Engineer: A phenylalanine sits on a loop amid the greasy helices of this site. The target is a Thermotoga hydrolase of HAD subfamily IIIA, and the binder is an 82-residue minibinder.

Target sequence: MKVERVERVEDIDFEGLLKEGYTCFFFDFDNTLVPWKESKLEESKRRLLIELAKKARVVVVSNGKPRKVDLPVMFIWRAGKPFSLKLWRFLKKEKIDPKRCVMIGDQIFTDVLTGKIFGFRVIKVEPISAKEFFGTKILRFFEKILEGKVR

Starting binder: MEKFFEKMYKEYKERLVKAAEENGVDPEAVGAFFLLMFKLLLKVVKEEEEESDEEDLEEAYKFLGAQFEKLFSIVEEAIKNQ

Analyst: That is target F83, which the binder's helices 2 and 3 surround with L40, L41, F68 and L71. Every structure and outcome here comes from computation, not an assay. Each candidate is compared with the reference, the best design so far.

Engineer: What does L41S do in helix 2?

Analyst: It ranks lower. Serine still touches target F83, but offers little nonpolar surface in place of leucine's. Binder L40 also loses F83, while V44 and L64 lose target L85.

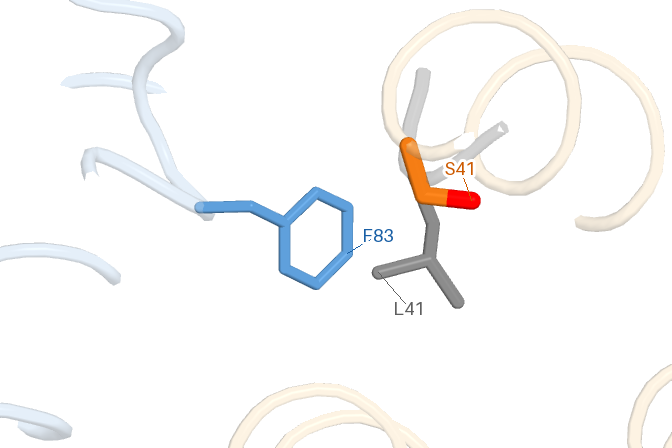
L41S beside target F83, with the old side chain gray, the new one orange and target residues blue. Dashes in these pictures mark polar contacts in a single prediction; the text counts only contacts that most of the models share.

Engineer: And L64D+Q67L in helix 3?

Analyst: The predicted effect is strongly negative, with no reliable pose. The original residues lie against target L85 and I117, respectively. A charge beside L85 may be costly, but neither change is isolated.

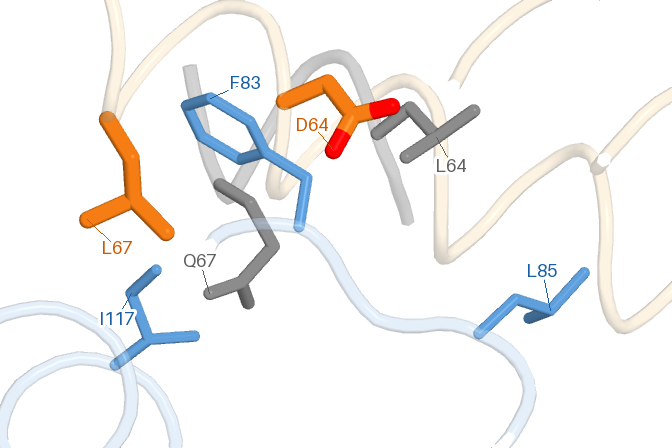
L64D+Q67L with target F83, L85 and I117.

Engineer: How about A60M+L71M+A78M+Q82Y?

Analyst: Predicted affinity is lower. Binder M60 keeps target L85, and M78 reaches target M1, F109 and L146. However, M71 gives up target L113, and the terminal tyrosine loses glutamine's hydrogen bond to the target I145 backbone. Those losses may outweigh the added packing.

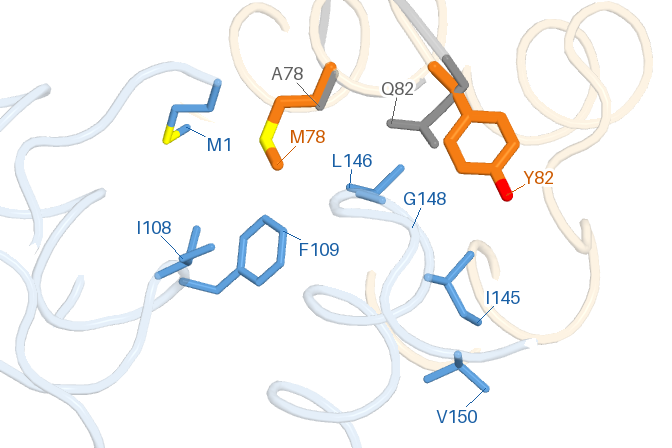
A78M and Q82Y near target M1, F109, I145 and L146.

Engineer: What comes of E48D+Q67M?

Analyst: It ranks higher and becomes the reference. In helix 2, D48 preserves the salt bridge to target R89. Where glutamine met target I117, methionine reaches F83 and F118 too. A flexible, nonpolar chain plausibly suits that cluster, though the changes share the credit.

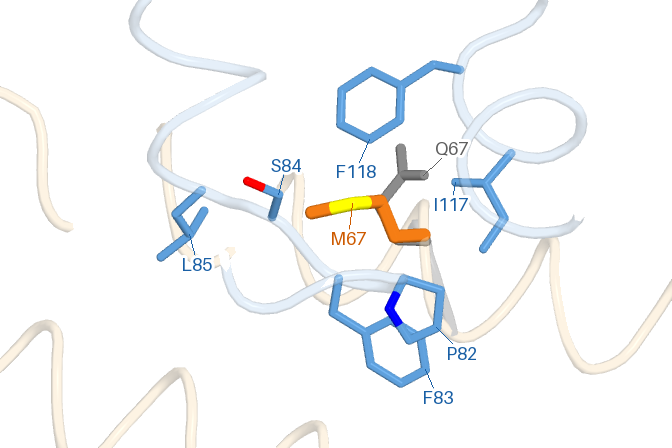
Q67M among target F83, I117 and F118.

Engineer: What about F33L+F63Y+L64F+E77D?

Analyst: It ranks far lower, and its placement is uncertain. In the reference, binder F33 spans target F109, I138, L139 and F142, F63 meets W88 and F118, and L64 meets L85; E77 has no steady partner. Reshaping several packing residues together may spoil the fit.

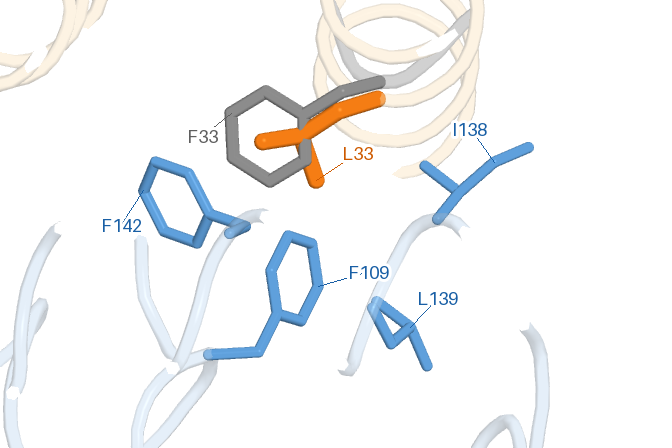
F33L with target F109, I138, L139 and F142.

Engineer: And L64H alone?

Analyst: It is predicted to be neutral, so the reference stays. Histidine leans on target F83 instead of L85, suggesting that this position can accept a somewhat polar ring.

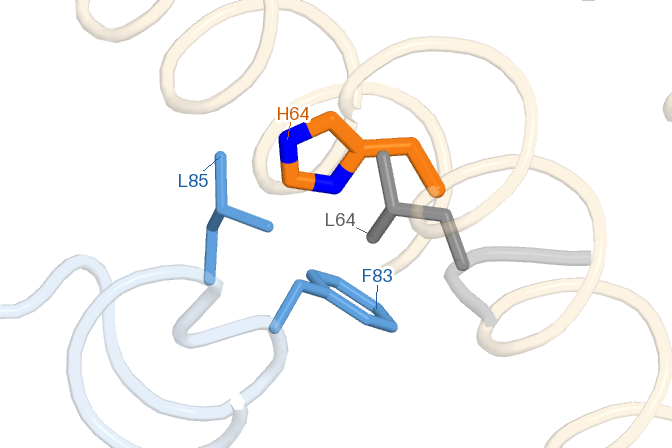
L64H beside target F83 and L85.

Engineer: How does E59F+L64G fare in helix 3?

Analyst: Predicted affinity is much lower. Phenylalanine touches target L85, W88 and R89, but cannot keep glutamate's salt bridge to K92. Glycine loses L85 and tends to destabilize helices. Either could contribute.

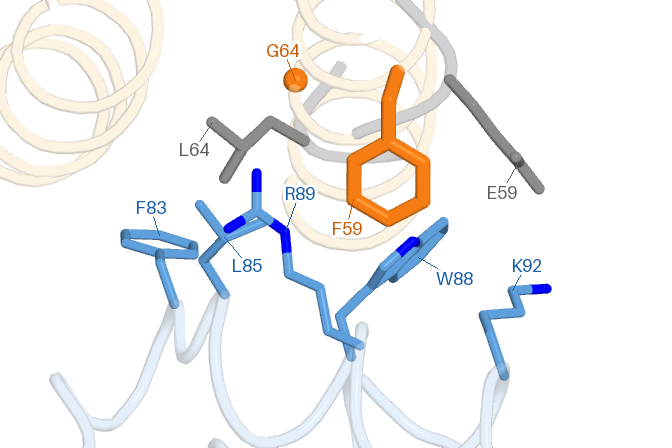
E59F+L64G with target F83, L85, W88, R89 and K92.

Engineer: What happens with M37F+D48Y+M67I+F68Q?

Analyst: The set is predicted to be strongly deleterious and gives no dependable pose. Binder M37, M67 and F68 all touch target F83 in the reference, and tyrosine removes the charge that pairs with target R89. No single cause can be picked out.

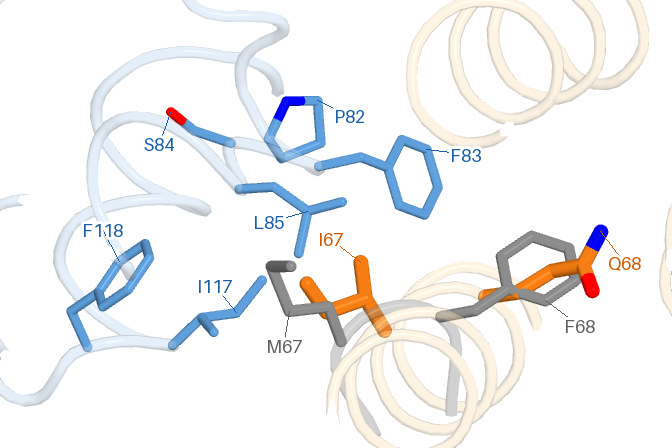
M67I and F68Q near target F83, I117 and F118.

Engineer: And M67F by itself?

Analyst: It ranks far lower. The ring retains target F83, I117 and F118 and adds P82, so the contacts don't explain the drop. Perhaps a rigid ring fits less comfortably than methionine.

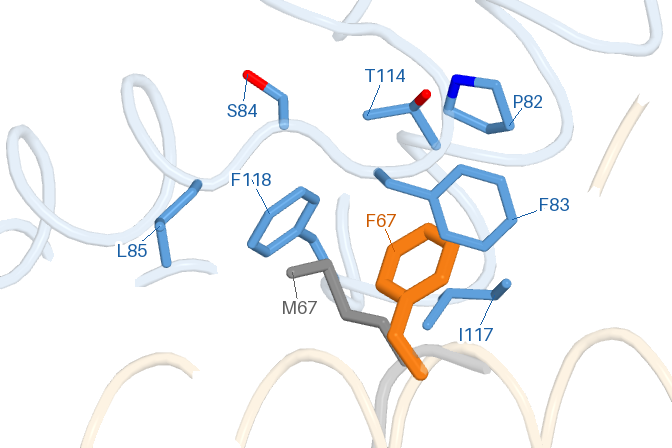
M67F among target P82, F83, I117 and F118.

Engineer: What of L36M+D56P+M67Y+E77Y?

Analyst: The predicted effect is strongly negative. Binder Y67 hydrogen-bonds to the target P82 backbone but loses F118, and Y77 reaches target K149. M36 only grazes target L139, where leucine packed. Proline removes the salt bridges to target R89 and K92 and may distort helix 3.

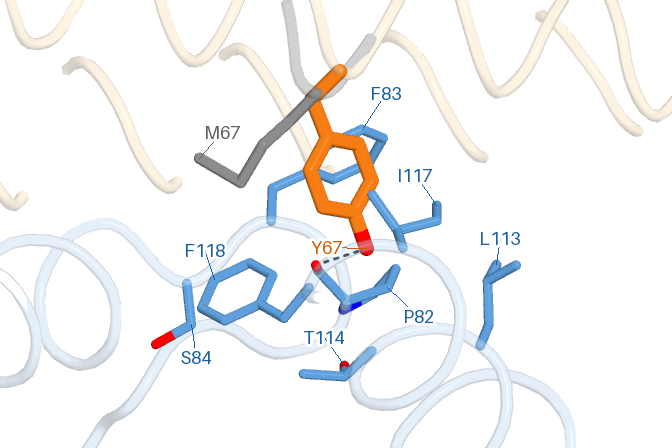
M67Y near target P82, F83, I117 and F118.

Engineer: How does F63V compare?

Analyst: Predicted affinity is higher, making this the reference. Valine keeps target W88 and trades F118 for L85, while binder M67 now reaches W88. The smaller side chain may give methionine room to settle.

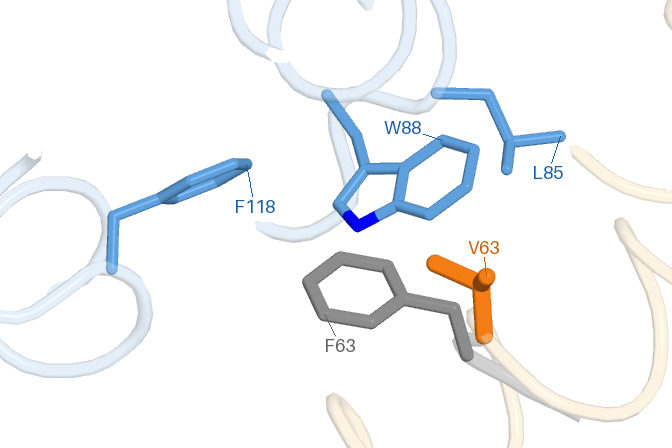
F63V with target L85, W88 and F118.

Engineer: And V25A+E59T+L64F+K70E?

Analyst: It ranks far lower, without a trustworthy pose. Binder V25, in a loop, only brushes target I145 in the reference. Threonine removes the charge paired with target K92, position 64 grows bulkier, and the charge beside target I117 reverses. Their effects can't be separated.

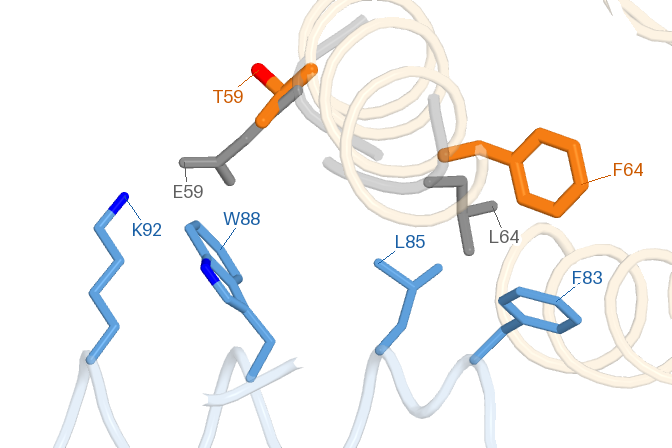
E59T and L64F overlaid on the reference's pose, near target F83, L85, W88 and K92.

Engineer: What does E59W do alone?

Analyst: It is predicted to be strongly deleterious. Glutamate lies along target W88 and pairs with K92, whereas tryptophan finds no steady partner. A slender acid seems to suit this spot, consistent with the candidates carrying E59F and E59T.

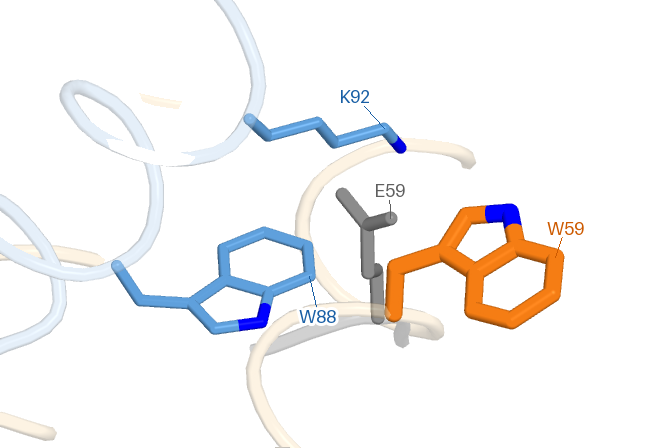
E59W beside target W88 and K92.

Engineer: How about V44N+K70F+V75E+A78I?

Analyst: Predicted affinity falls sharply, and the pose is unresolved. In the reference, binder V44 meets target G80 and L85, K70 meets I117, and A78 meets L146, which V75 skims. Polar groups at 44 and 75 may suit those surroundings poorly, though added bulk elsewhere could matter too.

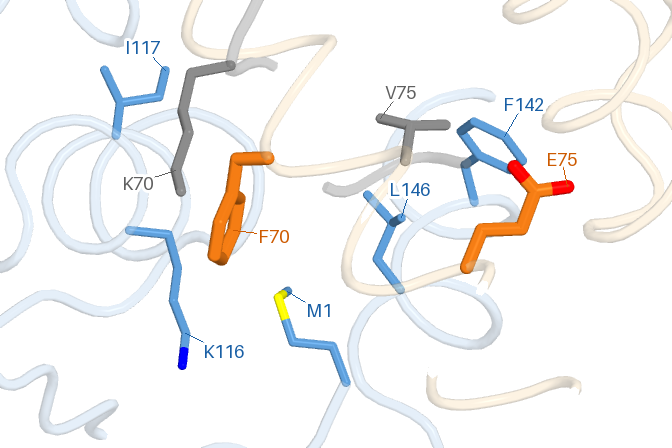
K70F and V75E overlaid on the reference's pose, near target K116, I117, F142 and L146.

Engineer: And L41V+D48Y+M67V+V75I?

Analyst: It ranks far lower, with no settled placement. Valines shorten side chains that reach target F83, including M67, which also spans target W88, I117 and F118. The acid facing target R89 goes too. These losses seem likelier causes than the mild change at 75.

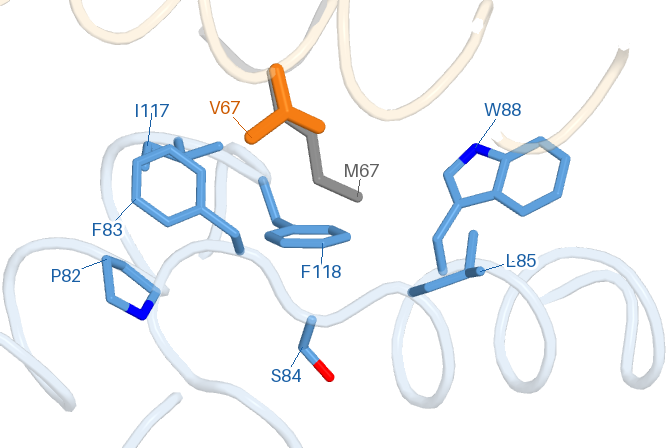
M67V among target F83, W88, I117 and F118.

Engineer: What about E69Q in helix 3?

Analyst: The predicted effect is neutral, and the reference stands. Neither side chain consistently touches the target, which may be why the charge matters little.

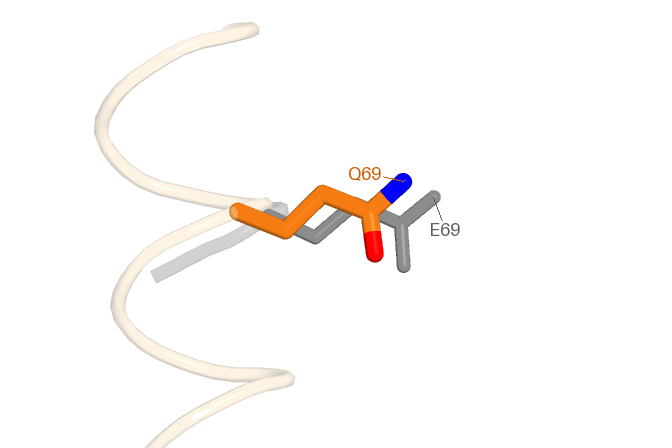
E69Q, with no target residue close enough to draw.

Engineer: How does M1D+L40R+D56E+L71F do?

Analyst: It is predicted to be beneficial and becomes the reference. Binder R40 keeps target F83 and adds a hydrogen bond to the F109 backbone, as arginine's long stem and polar tip allow. F71 holds target F83 and L113 but releases I117. Position 1 stays clear of the target, and 56 still just brushes R89. Positions 40 and 71 are the likelier contributors, though neither is isolated.

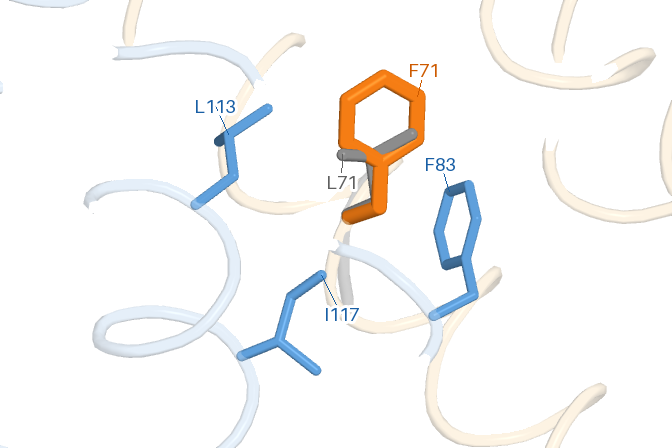
L71F with target F83, L113 and I117.

Engineer: And F33Y+F71I?

Analyst: It ranks lower. Tyrosine keeps target F109 and F142 but exchanges L139 for I138. Isoleucine keeps target F83 and gains P82 and I117, but loses L113. A hydroxyl among greasy residues, or the lost reach to L113, could be responsible.

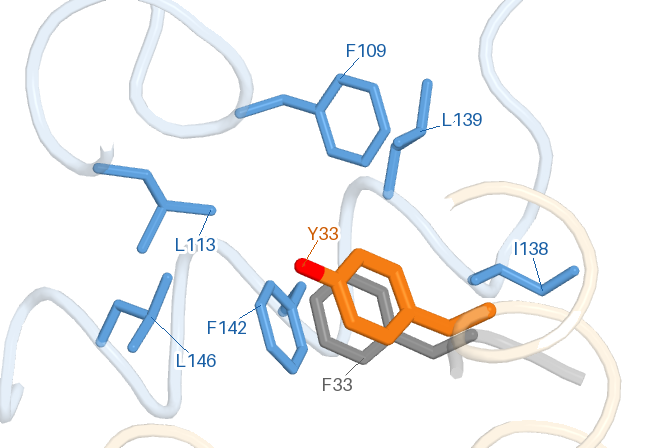
F33Y near target F109, I138, L139 and F142.

Engineer: Which design is best overall?

Analyst: The one carrying M1D+L40R+E48D+D56E+F63V+Q67M+L71F. It ranks far higher than the start, and its predicted interface is confident.

Final binder: DEKFFEKMYKEYKERLVKAAEENGVDPEAVGAFFLLMFKRLLKVVKEDEEESDEEELEEAYKVLGAMFEKFFSIVEEAIKNQ

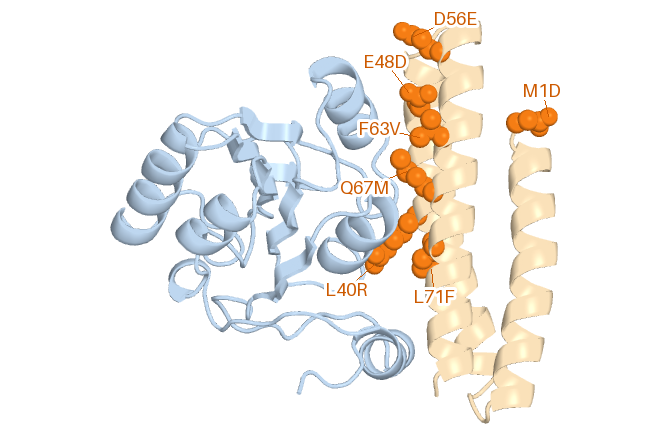
The final complex, with the target pale blue, the binder pale orange and side chains that differ from the start as orange spheres.

Engineer: So what does this target want from a binder?

Analyst: The predictions favor a largely nonpolar cradle for target F83, made of binder M37, L41, L64, M67, F68 and F71, plus R40, which also bonds to the target's backbone. Flexible methionine at 67 and small valine at 63 suit the area around target W88. Binder F33, with V30 and L36 nearby, covers the greasy patch of target F109, L139 and F142. Acids at 48 and 59 pair with target R89 and K92.

They disfavor serine at 41, phenylalanine at 67 and tryptophan at 59. More tentatively, since the changes come in groups, avoid removing the acid at 48, altering the ring at 33, or putting aspartate, glycine or proline at the helix 3 positions tried with them, 64 for the first two and 56 for proline. Extra contacts alone do not ensure higher predicted affinity.